# Nanobody variants against a thermonuclease family protein

The target was a thermonuclease family protein from Gammaproteobacteria.

Target sequence: MPVFSVTSIIDGDTFAVSPEWKWNGETGTRVRPAGYNAPDLHTAKEQKVKDALSKLINGQQVELRAAYKVDRGRLVCDVFVGSRNLAEFFPEY

Starting nanobody, numbered sequentially: EVQLVESGGGLVQPGRSLTLSCAASGFTVSDYMMGWYRQAPGKQRELVAAIILEARNYADSVKGRFTISRDNAKNSIYLQMNSLRPEDTALYYCAALIGIGTDLKEYWGQGTQVTVSS

The two are predicted to dock like this:
């Protein structure tokens, strides 16, 4: 199964991976997990989500499944940690 | 060795409360995602509540009734279950996602039974 290493957390719903993902002729390093929305940037709620995301996946391996689109250089896809969809751990904001 | 031991289940009437406990050993609960899952007979296991640092999430069916918490001194997590309903009847599991190198592994307790019945 294709796995990617998480190299940095950019904000509450965006992280970077290595190696680059490839999808529909595009490539990149940024991923936006489908299935949840982070709170607005620069809020205390967003920082809590960013910190939790970092604690869960930074420096870990994730599986990128079911890509839907590329949005502003980010692959929008389902992200799995172990056997669980990452989105299940984060509330809708 | 990672171990998760649930307790606090029982038989209760609808509308009553229970508190579930999960004592963890072999790792520090504040370092990882911890959660409560439940499985009713004939159904798939579902997430009830999760906690990572300051972030908490709940299944829609339990929001406002259940609260997950963590006690770092006791290396434990809890699930406060208020206003229990017959549909909350299930085997409740404590779970953790724990990093080993660049891999995340799932660990599960053996479960504690909660039965809500008239």
């Amino acid at each position: 199964m294709p796995v990617f290493s998480v190299t940095s957390i950019i904000d509450g719903d965006t992280f970077a991976v290595s190696p680059e993902w490839k999808w529909n002729g595009e490539t990149g390093t940024r991923v936006r997990p489908a299935g949840y929305n982070a709170p607005d940037l620069h809020t205390a709620k967003e920082q809590k989500v960013k910190d939790a995301l970092s604690k869960l996946i930074n420096g870990q391996q994730v599986e990128l499944r079911a890509a839907y689109k590329v949005d502003r250089g980010r692959l929008v896809c389902d992200v799995f940690v172990g056997s669980r969809n990452l989105a299940e751990f984060f509330p809708e904001y | 060795e990672v171990q998760l031991v649930e307790s606090g289940g029982g038989l209760v009437q609808p509308g009553r409360s229970l508190t579930l406990s999960c004592a963890a050993s072999g790792f520090t609960v504040s370092d990882y995602m911890m959660g409560w899952y439940r499985q009713a007979p004939g159904k798939q296991r579902e997430l009830v509540a999760a906690i990572i640092l300051e972030a908490r999430n709940y299944a829609d069916s339990v929001k406002g009734r259940f609260t997950i918490s963590r006690d770092n001194a006791k290396n434990s997590i809890y699930l406060q279950m208020n206003s229990l309903r017959p549909e909350d009847t299930a085997l409740y599991y404590c779970a953790a996602l724990i990093g080993i190198g660049t891999d995340l592994k799932e660990y599960w307790g053996q479960g504690t039974q909660v039965t809500v019945s008239s």

All structures and binding outcomes here were predicted by a model, not measured.

## CDR3 and CDR2 side chains

The first design, Gly99→Arg/Gly101→Asn in the binder's CDR3, left predicted binding unchanged, so the starting sequence remained the current lead. Unlike glycine, Arg99 lay against target Gln60 and hydrogen-bonded to it, while Asn101 lost a faint contact with the same residue. The added bond brought no evident net benefit.

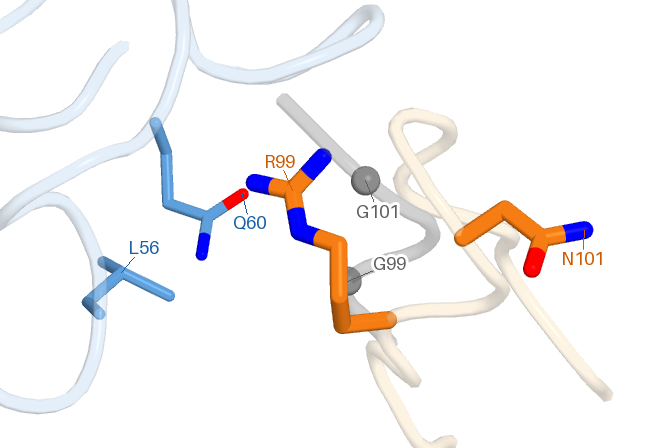
Gly99→Arg/Gly101→Asn, with old side chains in gray, new ones in orange, and target Leu56 and Gln60 in blue. Dashes in these pictures mark polar contacts in a single prediction; the text goes by what most predictions agree on, which may be fewer bonds.

Thr102→Tyr/Glu106→Gln, also in CDR3, scored far below the current lead. Thr102 had grazed target Gly59, Gln60 and Gln61, and Glu106 had formed hydrogen bonds with target Ser83 and a salt bridge with Arg84. The variant could not be placed reliably, leaving both the ring's bulk and the lost charge as possible causes.

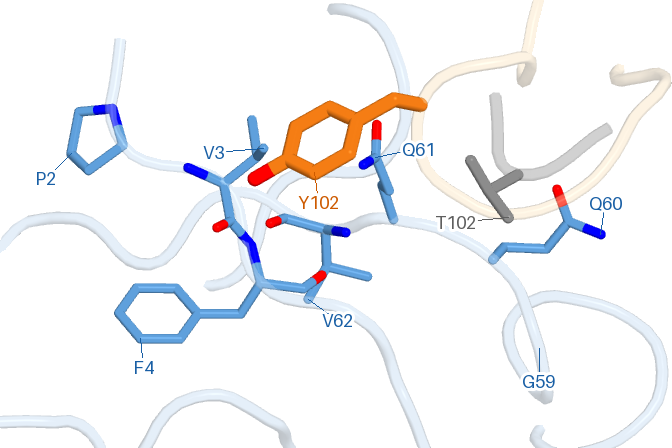
Thr102→Tyr overlaid on the earlier design's pose, near target Gly59, Gln60 and Gln61.

With Ala50→Val/Gly101→His, predicted binding held steady. In CDR2, the larger Val50 rested against target Phe89, which alanine had hardly reached, while His101 only skimmed the target strand around Gln60. Neither mutation was kept.

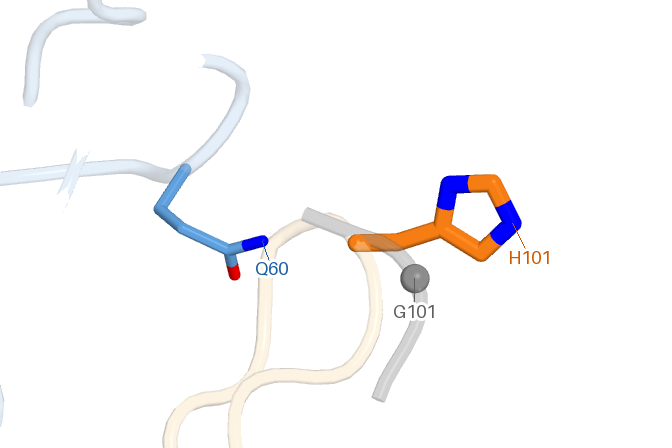
Gly101→His beside target Gln60.

Leu53→His/Leu104→Tyr sharply reduced predicted binding. Leu53 in CDR2 had lain against Asp51 and Lys55 on a target helix, and Leu104 in CDR3 against target Val81. No dependable binding geometry emerged. Rigid, more polar rings may have fitted poorly at one or both sites.

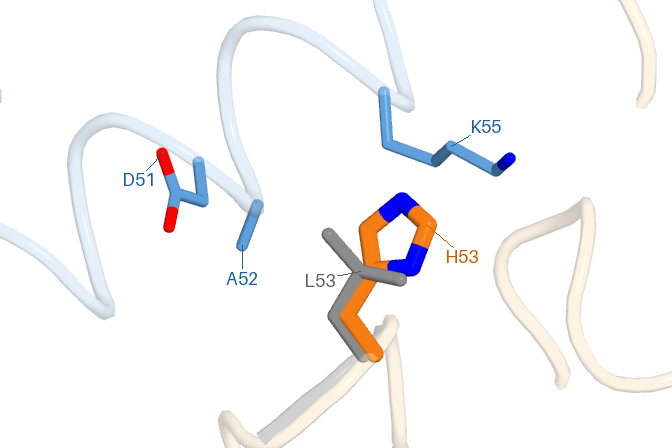
Leu53→His superimposed on the earlier design's pose, with target Asp51, Ala52 and Lys55.

Ala55→Val/Gly99→Asn scored far above the current lead and replaced it. Ala55 in CDR2 had only brushed target Lys48 and Ala52, whereas valine nestled against both and against Val49, Phe90 and Pro91, apparently filling a largely hydrophobic hollow. Asn99 added a hydrogen bond to the backbone of target Leu56 and contact with Gln60. Either mutation, or both, could have driven the gain.

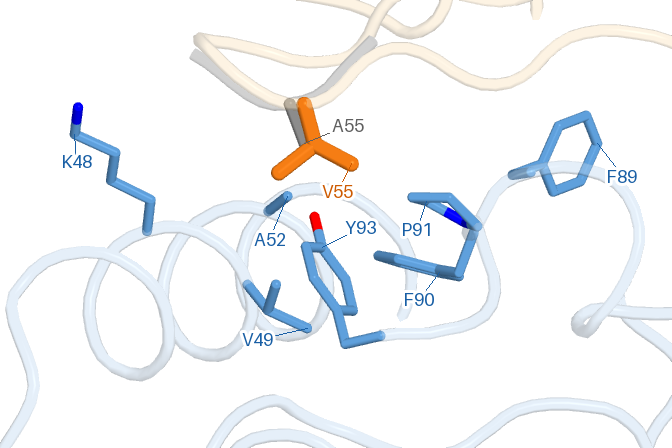
Ala55→Val among target Lys48, Val49, Ala52, Phe90 and Pro91.

Asp103→Ile/Leu104→Val improved predicted binding, and both mutations were carried forward. Asp103 had scarcely met target Gln60, but Ile103 hydrogen-bonded to it through its own backbone. Val104 kept contact with target Val81 and also reached Gln60. Elsewhere, binder Asn99 gained a bond to the backbone of target Lys55, and binder Glu106 settled against target Ser83. Beta-branched residues favor extended backbones, which may have helped CDR3 lie along the target strand.

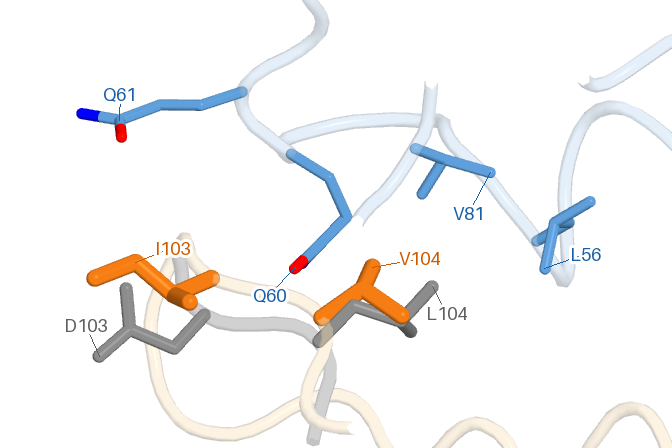
Asp103→Ile/Leu104→Val with target Gln60, Gln61 and Val81.

The Arg56→Ile/Asn99→Gln design scored above the current lead and took its place. Binder position 56 stayed at the fringe of target Pro91. Gln99, one methylene longer than asparagine, bonded to the backbones of both target Lys55 and Leu56 instead of Lys55 alone, while still touching Gln60. That reach plausibly helped, although it was not tested separately. Binder Asn57 lost a hydrogen bond to the backbone of target Phe90.

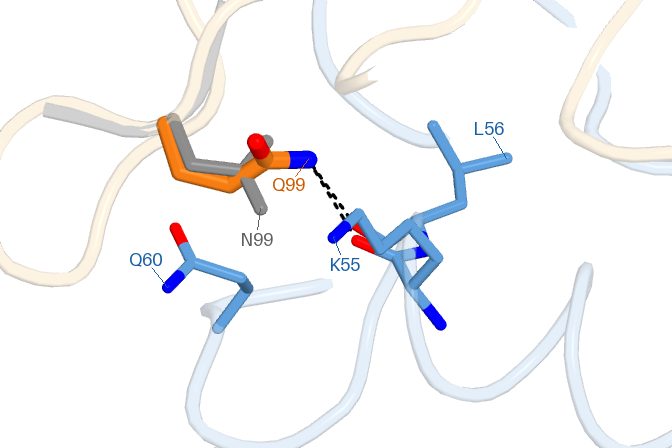
Asn99→Gln alongside target Lys55, Leu56 and Gln60.

## Around target Lys48 and the Ser83–Pro91 segment

For Glu54→Asp/Gly101→Val, predicted binding was essentially unchanged, and the current lead stood. The shorter Asp54 in CDR2 still touched target Lys48 but lost the salt bridge, suggesting that this ion pair mattered little. Binder position 101 kept its bond to target Gln60, which used the binder's backbone and needed no particular side chain.

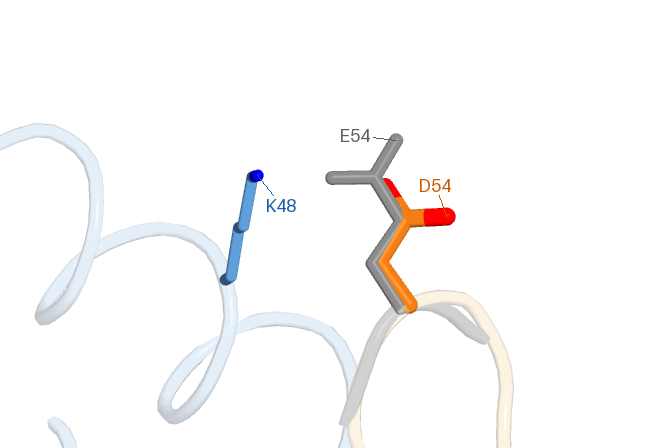
Glu54→Asp next to target Lys48.

Asn57→Ser/Gln99→Pro scored below the current lead. Ser57 in CDR2 kept the hydrogen bond to the backbone of target Glu88 and added one to that of Phe89, but no longer packed against Phe89. Proline, lacking a hydrogen-bond donor, gave up the bonds to target Lys55 and Leu56. Either loss might have contributed.

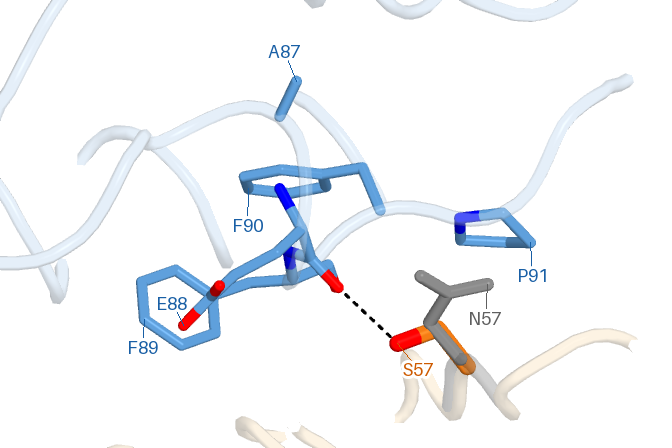
Asn57→Ser with target Glu88, Phe89, Phe90 and Pro91.

Pairing the same serine differently, as Asn57→Ser/Leu97→Val, greatly reduced predicted binding. Here Ser57 retained only its contacts with target Phe90 and Pro91. In CDR3, Val97 fell almost out of reach of target Leu56 and Phe89, which leucine had covered. Shortening two side chains around target Phe89 probably left this hydrophobic patch underpacked.

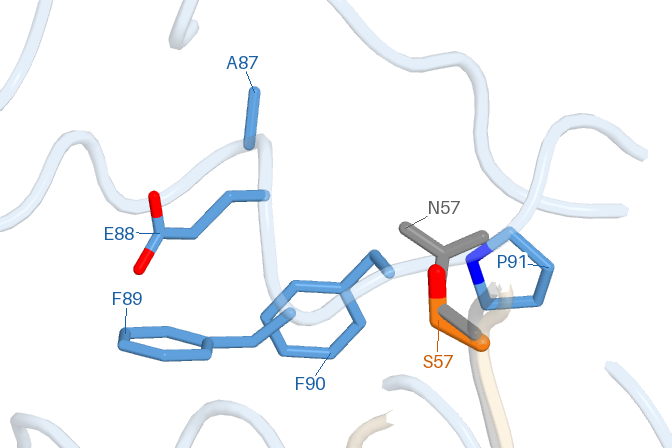
Asn57→Ser beside the target segment from Ala87 to Pro91.

Asp31→Trp/Glu106→Leu scored about level with the current lead and was not retained. Trp31 in CDR1 turned a marginal contact with target Lys55 into real packing. Leu106 stayed against target Arg84 but lost the hydrogen bonds to Ser83. Unless tryptophan compensated, these bonds were dispensable, which cast more suspicion on the tyrosine in Thr102→Tyr/Glu106→Gln.

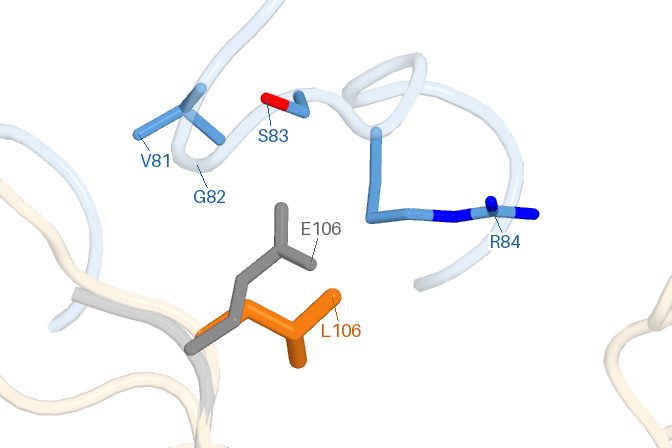
Glu106→Leu near target Ser83 and Arg84.

With Asn57→Ile/Gly101→Leu, predicted binding was reduced. Ile57 still met target Phe89, Phe90 and Pro91, but its hydrocarbon side chain could not bond to the Glu88 backbone. Binder Ala50 and Val55 also lost contact with target Phe89 and Phe90, respectively. Since Leu101 preserved its backbone bond to target Gln60, position 57 seemed the likelier cause.

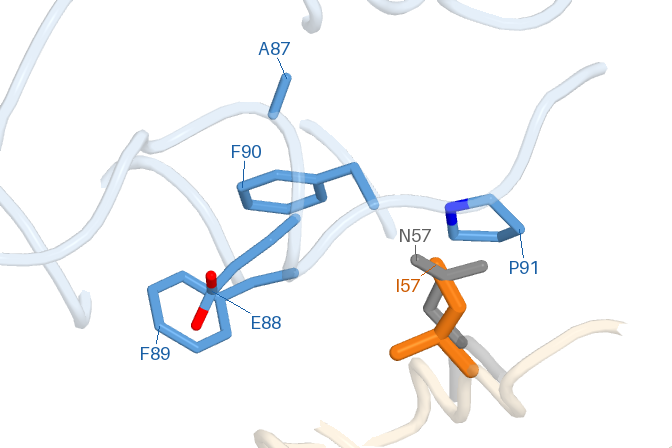
Asn57→Ile facing target Glu88, Phe89, Phe90 and Pro91.

## Around target Lys55, Leu56 and Gln60

Ile52→Phe/Gln99→Tyr came out far below the current lead. Phe52 in CDR2 touched target Ala52, Lys55 and Leu56, as isoleucine had. Tyr99 leaned on target Leu56 and kept the bond to its backbone, but lost the one to Lys55. Binder Leu53, Val55 and Leu97 parted from target Asp51, Pro91 and Leu56, respectively, suggesting that the added bulk displaced neighbors.

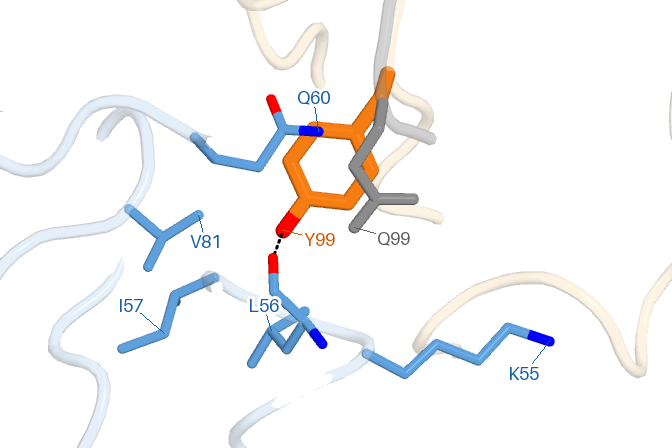
Gln99→Tyr with target Lys55, Leu56 and Gln60.

Gln99→Ile/Lys105→Glu brought a large reduction in predicted binding. Ile99 contacted target Leu56 and Gln60 without glutamine's hydrogen bonds, and binder position 105 had no lasting contact before or after. Binder Thr102 and Ile103 lost their backbone bonds to the target strand, and Leu97 left target Leu56. New contacts with target Gly82 and Arg84, including a salt bridge from binder Glu106, suggested that CDR3 had shifted toward that loop.

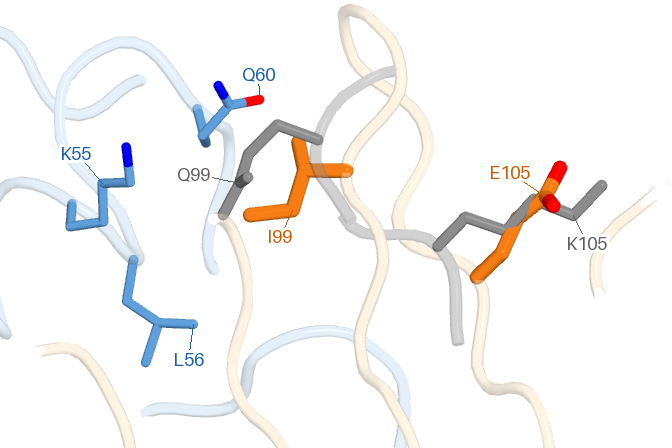
Gln99→Ile/Lys105→Glu shown with target Lys55, Leu56 and Gln60.

The Met33→Trp/Leu53→Asp design scored below the current lead. Trp33 in CDR1 met target Phe89 as methionine had, but binder Ala50 lost its contact there, possibly through crowding. Asp53 gained a salt bridge to target Lys55 yet lost leucine's contact with Asp51, whose like charge may have repelled it.

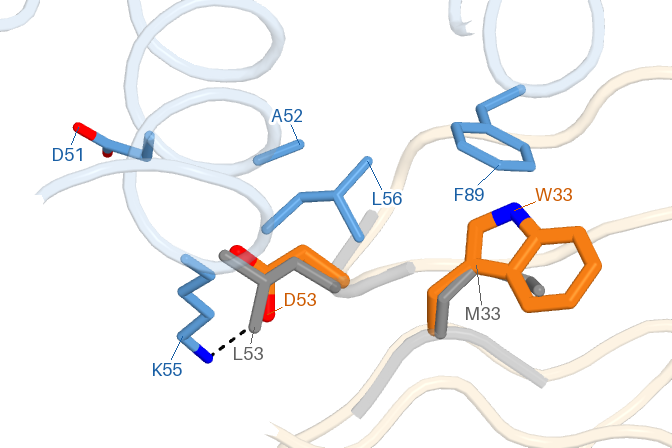
Met33→Trp/Leu53→Asp with target Asp51, Lys55 and Phe89.

Met33→Leu/Gln99→Pro made no appreciable difference to predicted binding, so the current lead stayed. Leu33 kept target Phe89 and picked up Leu56, which binder Leu97 released. Pro99 again touched target Gln60 without bonding to the helix. Either Leu33 compensated or those bonds were not essential, which would point to serine as the liability in Asn57→Ser/Gln99→Pro.

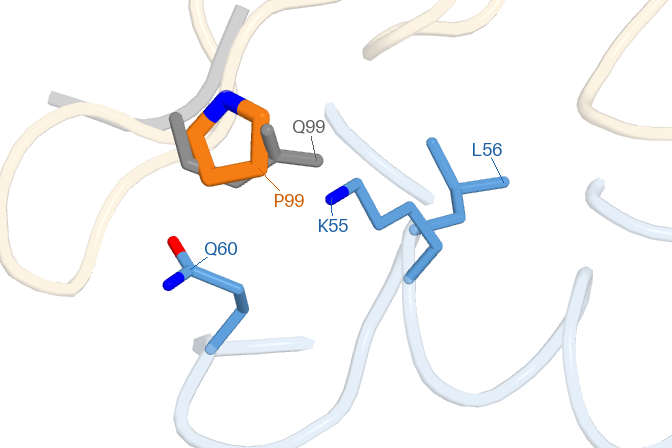
Gln99→Pro near target Lys55, Leu56 and Gln60.

After Asp31→Gln/Ile103→Tyr, predicted binding was about the same, and neither mutation was adopted. Gln31 was as peripheral to target Lys55 as aspartate. Tyr103 lost contact with target Gln61 but kept its backbone bond to Gln60, consistent with the main chain mattering most here.

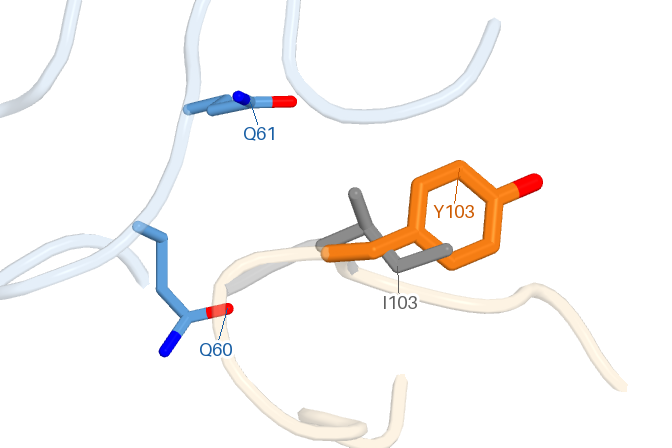
Ile103→Tyr beside target Gln60 and Gln61.

Leu97→Phe/Gln99→Ile strongly reduced predicted binding. Phe97 kept target Phe89 but traded Leu56 for Arg84, while Ile99 touched only target Gln60 and made no hydrogen bonds. Binder Met33 reached target Leu56, but binder Val104 and Glu106 lost their packing against target Gln60 and Arg84, respectively. Both designs containing Ile99 fared badly, implicating it without isolating it.

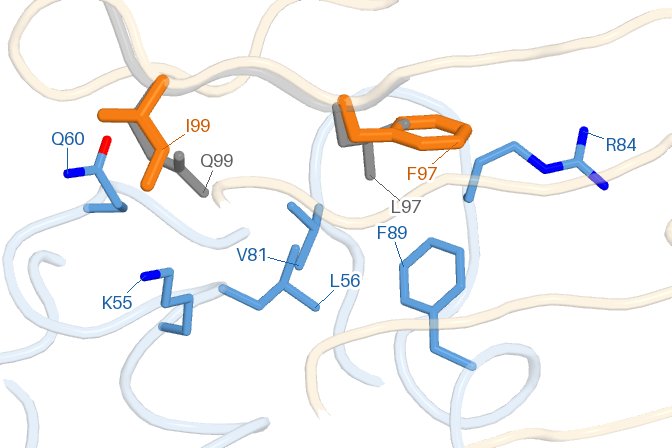
Leu97→Phe/Gln99→Ile among target Leu56, Gln60, Arg84 and Phe89.

## The whole interface

The best design overall carried Ala55→Val/Arg56→Ile/Gly99→Gln/Asp103→Ile/Leu104→Val. It scored far above the start, and its interface was predicted with confidence.

Final sequence: EVQLVESGGGLVQPGRSLTLSCAASGFTVSDYMMGWYRQAPGKQRELVAAIILEVINYADSVKGRFTISRDNAKNSIYLQMNSLRPEDTALYYCAALIQIGTIVKEYWGQGTQVTVSS

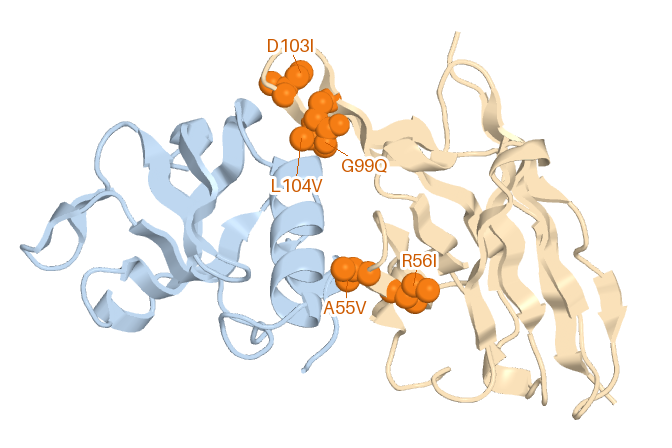
The final complex, with the target pale blue, the binder pale orange and side chains that differ from the start as orange spheres.

The predictions favored medium-sized nonpolar side chains over the target's hydrophobic surface: binder Val55 between target Val49, Ala52, Phe90 and Pro91, binder Ile52 and Leu53 along the helix, and binder Leu97 with methionine or leucine at 33 on target Phe89. They also favored amides that reached the target backbone, at binder Asn57 and, less strictly, Gln99. Binder residues 101 to 103 held target Gln60 and Gln61 through their backbone, with compact Val104 alongside.

Binder positions 31, 54, 101, 103 and 106 each tolerated some substitution. On the evidence of paired mutations, the predictions argued against aromatic residues at binder positions 33, 52, 97, 102 and 104, histidine or aspartate at 53, serine or isoleucine at 57, a shorter side chain at 97, and isoleucine or tyrosine at 99.